The binder covers a largely helical surface of a DUF6841 domain-containing protein from Nocardia, where hydrophobic side chains form a patch bordered by polar and charged ones. All structures and outcomes described here are computed from predicted models of the interface, not measured.

Target sequence: MNTSSTTELTTQISRWYESYLEALPGLLTGDLPTLFDYFAVPMLSVSSSGAVTLRNAAEVVNGYVTMFEAAHEAKRRRGVECGHTIRILNARAATISATWEWHDDDGNALAKIPYETLLADSGDGWRIVVITQLDPDLDAAVSPITLQSPSVRLGS

Starting minibinder, 91 residues: SKEERKEKDKALLEAILRIYKEGDEDEKRTLKELVEKAKKEEGVSEEDAEKVKKLFARYGAPEDTVFSALENLKDLRILVEVVIRRVEKLP

Co-folded model of the target and the binder:
């Protein structure tokens, strides 16, 4: 990348994500206009239940509130970000892999959900264009990660 | 443009939120009547359109933003209903 290094782009995405995390408590409690600073119109939402295209602003807001209503019914009141990884795809696209732990009002952990988000910059700044909720049971069923350090010698 | 569209969407949504949270009973009724007309696939008279434009302007939505929203009454209905659901059902 001649005009923007991977390091520079990673810094941009990190700052975008920090801004998103700062806005998220308001988004989760009904600061609906702020959605358009972080979510694209149109966008795609994907889960094991299917893919939903949100084609205009009304559909994006309705999709968000519907998801928020479902979370509220499930007693998920707070989210704690447990870690994330940024991957730069090109100068206009990046992914953020993040795991969120959802808590009730008493602080009990109810769910731990990994998400994959695709960010794009279409000329008006970075926005989420795809959000994918991963199935943690599917990751557990695939295989455990076996760690090996073949390039490091630790003995005498 | 995308930026112009985004600003219009934000202004419209903010006005709906403020009307429902801060508005008097007549103002809230105007929004509810608009939703009912949209459900019945009825048009909005010129007089009702002016009433809606004045209401939204009081809450910060420019006339051209409201005009565009009135041309797409189905989407405006969804936004108003979503705000009502959020305010009434969630803390």
């Amino acid at each position: 990348m001649n005009t923007s290094s991977t390091t520079e782009l990673t810094t941009q995405i990190s700052r975008w994500y920090e801004s998103y995390l700062e806005a998220l408590p308001g988004l989760l409690t009904g600061d609906l206009p702020t959605l358009f600073d972080y979510f694209a119109v149109p966008m795609l939402s994907v889960s094991s239940s299917g893919a939903v295209t949100l084609r205009n602003a009304a559909e994006v807001v309705n999709g968000y509130v519907t998801m928020f209503e479902a979370a509220h019914e499930a007693k998920r009141r707070r989210g704690v970000e447990c870690g994330h990884t940024i991957r730069i795809l090109n100068a206009r696209a990046a992914t953020i892999s993040a795991t969120w732990e959802w808590h009730d009002d008493d602080g009990n952990a109810l769910a731990k959900i990994p998400y994959e988000t695709l960010l794009a910059d279409s000329g008006d700044g970075w926005r989420i264009v795809v959000i994918t909720q991963l199935d943690p049971d599917l990751d557990a069923a695939v295989s455990p990660i076996t760690l090996q350090s073949p390039s490091v010698r630790l003995g005498s | 443009s995308k930026e112009e569209r985004k600003e219009k969407d934000k202004a419209l949504l903010e006005a709906i939120l403020r009307i429902y949270k801060e508005g008097d009973e007549d103002e809230k009724r105007t929004l509810k009547e608009l939703v009912e007309k949209a459900k019945k696939e009825e048009g909005v008279s010129e007089e009702d359109a002016e009433k809606v434009k004045k209401l939204f302007a009081r809450y910060g939505a420019p006339e051209d933003t409201v005009f565009s929203a009135l041309e797409n009454l189905k989407d405006l209905r969804i936004l108003v209903e979503v705000v009502i659901r959020r305010v009434e059902k969630l803390p």

Binder helix 1 lies across target Leu32, Pro33 and Phe36, with its N-terminal end near target Ser122 and Arg127. Binder helix 5 follows the target helix that carries Ala58, Val61, Asn62, Val65 and Glu69.

## Round 1: Asp9Asn

Asp9Asn, in binder helix 1, is predicted to be severely damaging. Asp9 rests against target Phe36 and Ala57, whereas the variant cannot be placed reliably on the target. Asparagine is similar in size but neutral, so the carboxylate may matter, although the contacts do not show why.

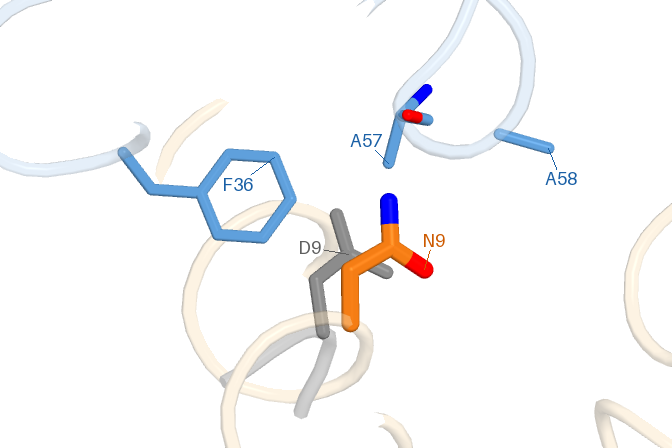
Asp9Asn overlaid on the earlier design's pose, with the old side chain gray, the new one orange and target Phe36, Ala57 and Ala58 blue. Throughout, dashed lines are the polar contacts of just the one model drawn; the description keeps to bonds found in a majority of the models.

## Round 2: Glu14Ala and Val82Tyr

With Glu14Ala in helix 1 and Val82Tyr in helix 5, computed binding goes down sharply. Glu14 only grazes target Pro33, while Val82 sits against target Val61, Asn62 and Val65. The variant yields no dependable binding arrangement. Crowding by the tyrosine is plausible, but neither substitution is tested alone.

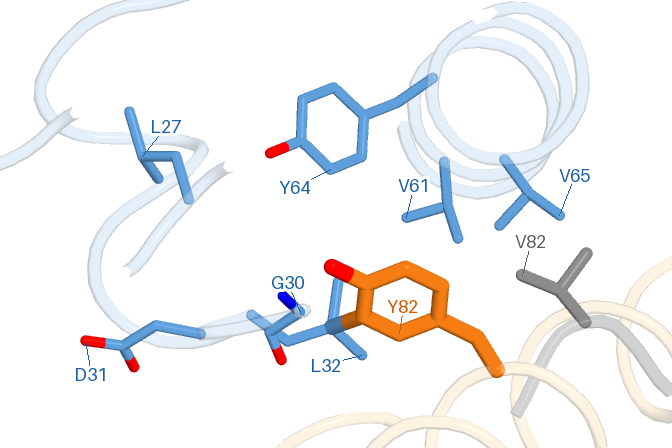
Val82Tyr among target residues including Leu32, Val61, Tyr64 and Val65.

## Round 3: Lys6Arg

Lys6Arg, in helix 1, is predicted to be advantageous. The lysine touches target Phe36 and forms a salt bridge with target Asp37. Arginine keeps the Phe36 contact, pairs with target Asp124 instead, and lies against target Arg127 despite their like charges. Its flat guanidinium group may suit this combination of packing and charge pairing. The substitution is carried forward.

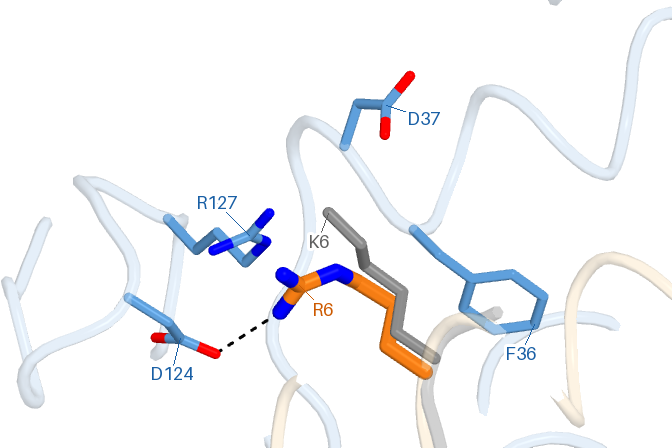
Lys6Arg with target Phe36, Asp37, Asp124 and Arg127.

## Round 4: Asp9Thr

Asp9Thr takes computed binding far below that of the best design so far. Threonine still meets target Phe36 and Ala57, but binder Leu13 loses target Val61, and binder Asp75 loses its hydrogen bond to target Asn56. Both neutral replacements fare badly, suggesting that the charge of Asp9 helps to seat the binder.

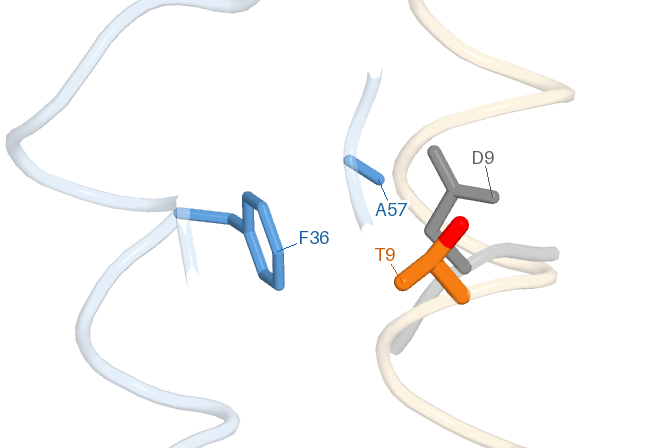
Asp9Thr beside target Phe36 and Ala57.

## Round 5: Lys89Leu

Near the end of helix 5, Lys89Leu is predicted to be tolerated. A salt bridge with target Glu69 gives way to packing against target Phe68, Glu69 and His72. The exchange appears roughly even, and the best design so far keeps its lysine.

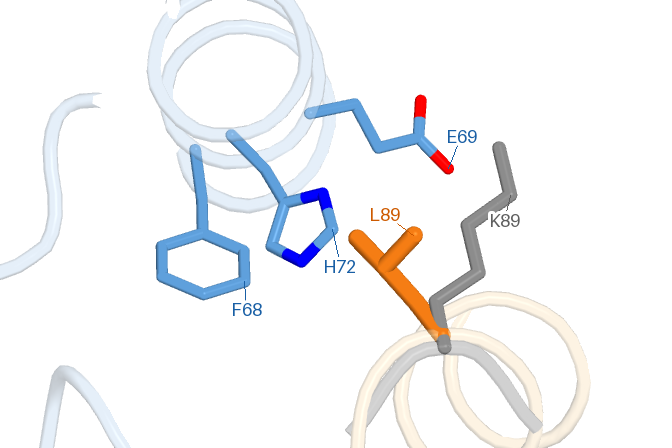
Lys89Leu with target Phe68, Glu69 and His72.

## Round 6: Asp75Leu

Asp75Leu, in helix 5, is predicted to be highly damaging. Both side chains touch target Ala58, but leucine cannot reproduce the aspartate's hydrogen bond to target Asn56. This edge of the site probably needs a polar partner, and Asp75 stays.

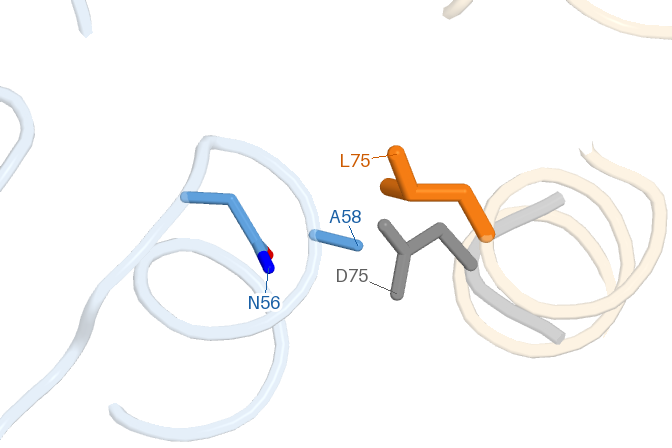
Asp75Leu next to target Asn56 and Ala58.

## Round 7: Leu13Phe

When Leu13Phe is made in helix 1, computed binding goes down steeply. Phenylalanine meets the same hydrophobic target residues as leucine: Leu32, Pro33, Phe36 and Val61. However, binder Asp9 loses Phe36 while binder Glu14 settles against Pro33, which suggests that the larger ring shifts the helix.

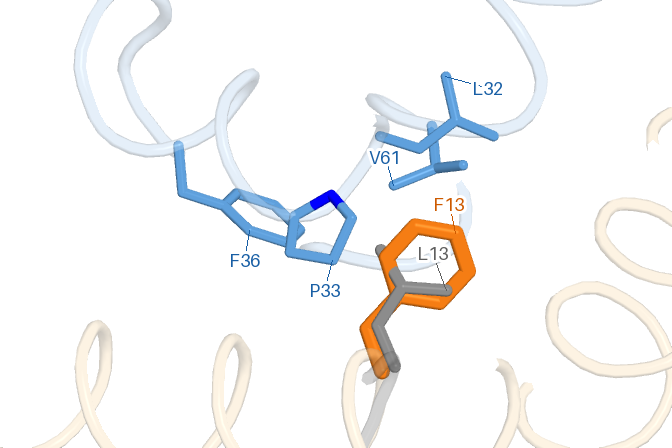
Leu13Phe with target Leu32, Pro33, Phe36 and Val61.

## Round 8: Lys2Arg

Lys2Arg, at the start of helix 1, leaves computed binding essentially unchanged. Either residue touches and hydrogen-bonds to target Ser122, with arginine bonding to its backbone. Binder Arg86 also gains a hydrogen bond to the backbone of target Thr29. The two basic residues seem interchangeable here, and Lys2 is retained.

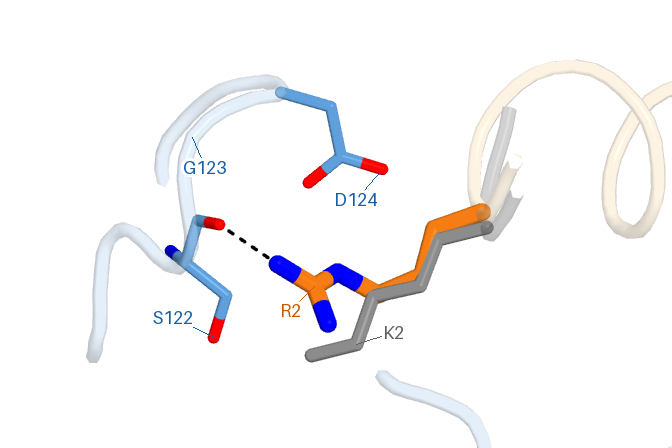
Lys2Arg beside target Ser122, Gly123 and Asp124.

## Round 9: Arg85Ile

In helix 5, Arg85Ile is predicted to be damaging. Arginine supplies a hydrogen bond to target Asn62 and a salt bridge to target Glu69, whereas isoleucine makes no persistent contact. Binder Arg86 moves from target Leu28 and Thr29 to Asn62, Val65 and Thr66, apparently without compensating fully, and binder Leu13 loses target Val61.

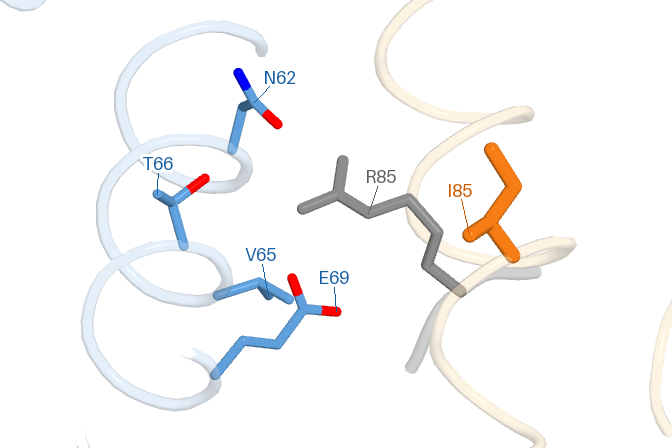
Arg85Ile with target Asn62, Val65, Thr66 and Glu69.

## Round 10: Arg86Tyr

With Arg86Tyr, also in helix 5, computed binding goes up. Arginine touches target Thr29 and hydrogen-bonds to the backbone of target Leu28. Tyrosine instead bonds to the target backbone at Leu27 and Gly30, and lies against Gly30, Leu32, Val65 and Phe68. A ring probably fits this nonpolar surface better than a charged chain.

Elsewhere, binder Arg85 gains packing against target Val65 and Glu69, and binder Glu14 against target Pro33, while binder Ile78 loses target Asn62. Tyr86 joins Arg6 in the best design so far.

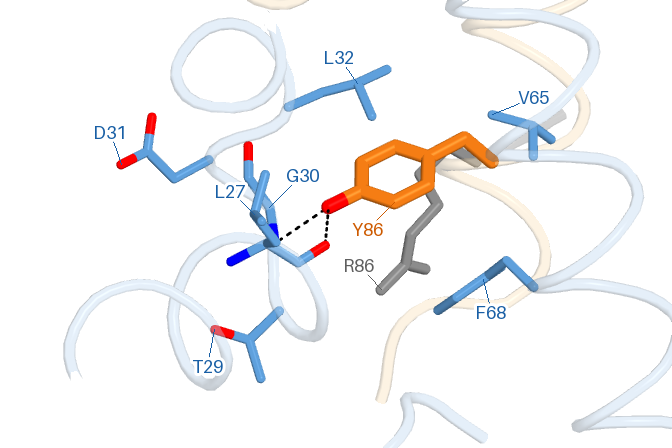
Arg86Tyr among target residues including Leu27, Gly30, Leu32, Val65 and Phe68.

## Round 11: Val82Ala and Lys89Leu

Together, Val82Ala and Lys89Leu in helix 5 are predicted to be advantageous. Alanine keeps target Asn62 and Val65 but gives up Val61. Leucine covers target Phe68, Glu69 and His72, as the lysine does by this stage. Binder Ile78 regains Asn62, and binder Asp75 loses target Ala58.

The smaller residue may let the helix settle, and leucine may better suit the target's rings. Lys89Leu alone makes little difference in round 5, but that design lacks Tyr86, so the gain cannot be assigned to either substitution. Both are carried forward.

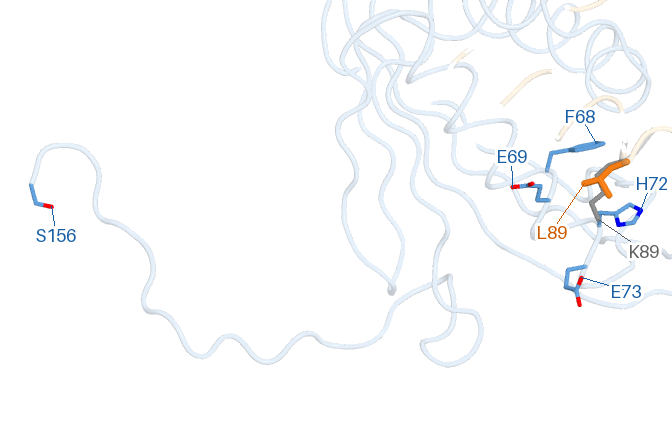
Lys89Leu with target residues including Phe68, Glu69 and His72.

## Round 12: Tyr86His

Tyr86His is predicted to be tolerated. Histidine keeps the packing against target Leu32, Val65 and Phe68 but lacks the tyrosine's backbone hydrogen bonds and its contact with target Gly30. Binder Leu90 also loses Gly30, and binder Leu13 loses target Val61. A smaller ring seems sufficient, though Tyr86 remains in place.

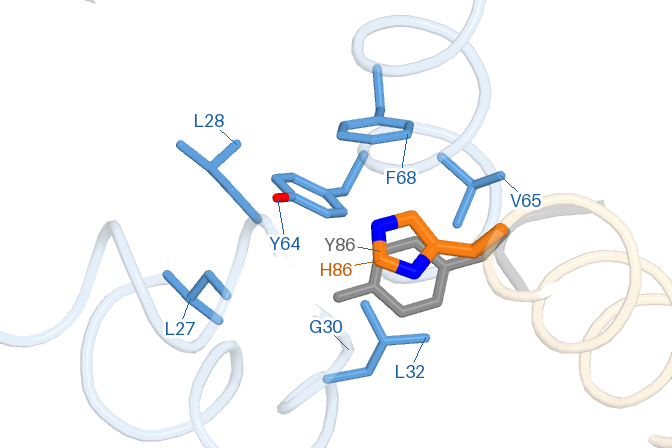
Tyr86His among target residues including Gly30, Leu32, Val65 and Phe68.

## Round 13: Leu13Ala

After Leu13Ala in helix 1, computed binding stays about level. Leucine's packing against target Leu32, Pro33, Phe36 and Val61 dwindles to a light touch on Pro33 and Phe36. Binder Ala82 now reaches Val61, perhaps offsetting the loss. The position appears more sensitive to added bulk than to its removal. Leu13 is kept.

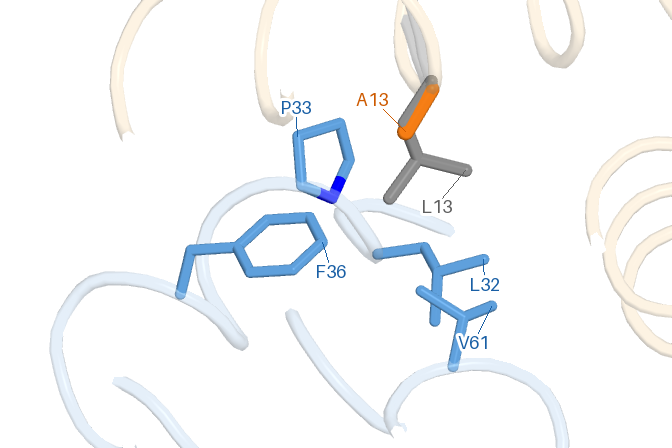
Leu13Ala with target Leu32, Pro33, Phe36 and Val61.

## Round 14: Tyr86Phe

Tyr86Phe is predicted to be tolerated, and is not adopted. Without the hydroxyl, the hydrogen bonds to the target backbone disappear, but the ring still meets target Gly30, Leu32, Val65 and Phe68. Binder Leu90 again loses Gly30. Taken with the histidine variant, this suggests that ring packing matters more than those hydrogen bonds.

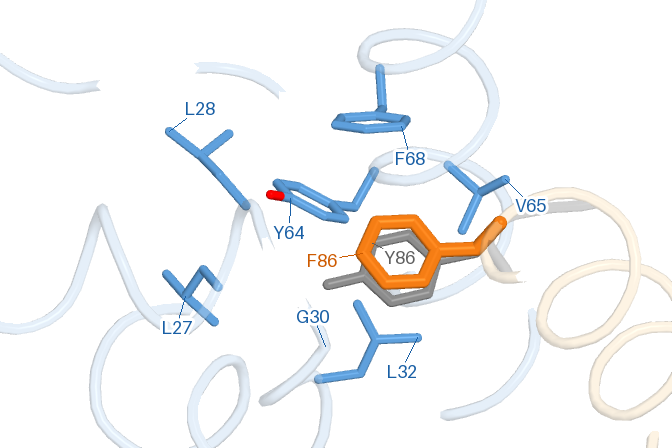
Tyr86Phe among target residues including Leu27, Gly30, Leu32, Val65 and Phe68.

## Round 15: Leu17Met

Leu17Met, in helix 1, has no appreciable effect on computed binding. Leucine touches target Pro33, and the longer methionine also reaches target Leu32. Either hydrophobic side chain appears adequate, and Leu17 stays.

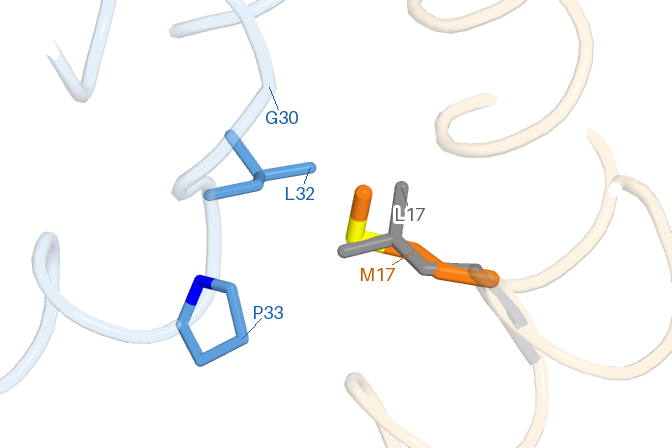
Leu17Met near target Gly30, Leu32 and Pro33.

## What the predictions favor

The best design overall comes from round 11 and carries Lys6Arg, Val82Ala, Arg86Tyr and Lys89Leu. Its computed binding is far above that of the starting design, and its interface is predicted with confidence.

Final sequence: SKEERREKDKALLEAILRIYKEGDEDEKRTLKELVEKAKKEEGVSEEDAEKVKKLFARYGAPEDTVFSALENLKDLRILVEAVIRYVELLP

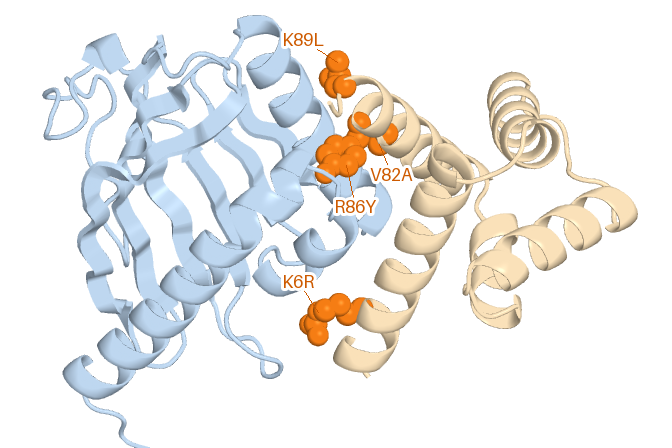
The final complex, with the target pale blue, the binder pale orange and side chains that differ from the start as orange spheres.

The predictions favor a binder whose helices 1 and 5 cover the target's hydrophobic patch while keeping polar partners at its rim. On helix 1, they prefer arginine to lysine at position 6, beside target Phe36 and Asp124, and aspartate at position 9. Position 13 accepts leucine or alanine, position 17 leucine or methionine, and position 2 lysine or arginine.

On helix 5, they favor an aromatic ring at position 86, against target Leu32, Val65 and Phe68, along with the combination of Ala82 and Leu89. Binder Asp75 provides a polar link to target Asn56, as binder Arg85 does to target Asn62 and Glu69. The changes they disfavor are neutralizing Asp9, making positions 75 or 85 hydrophobic, and placing a bulky ring at position 13 or, less certainly, position 82.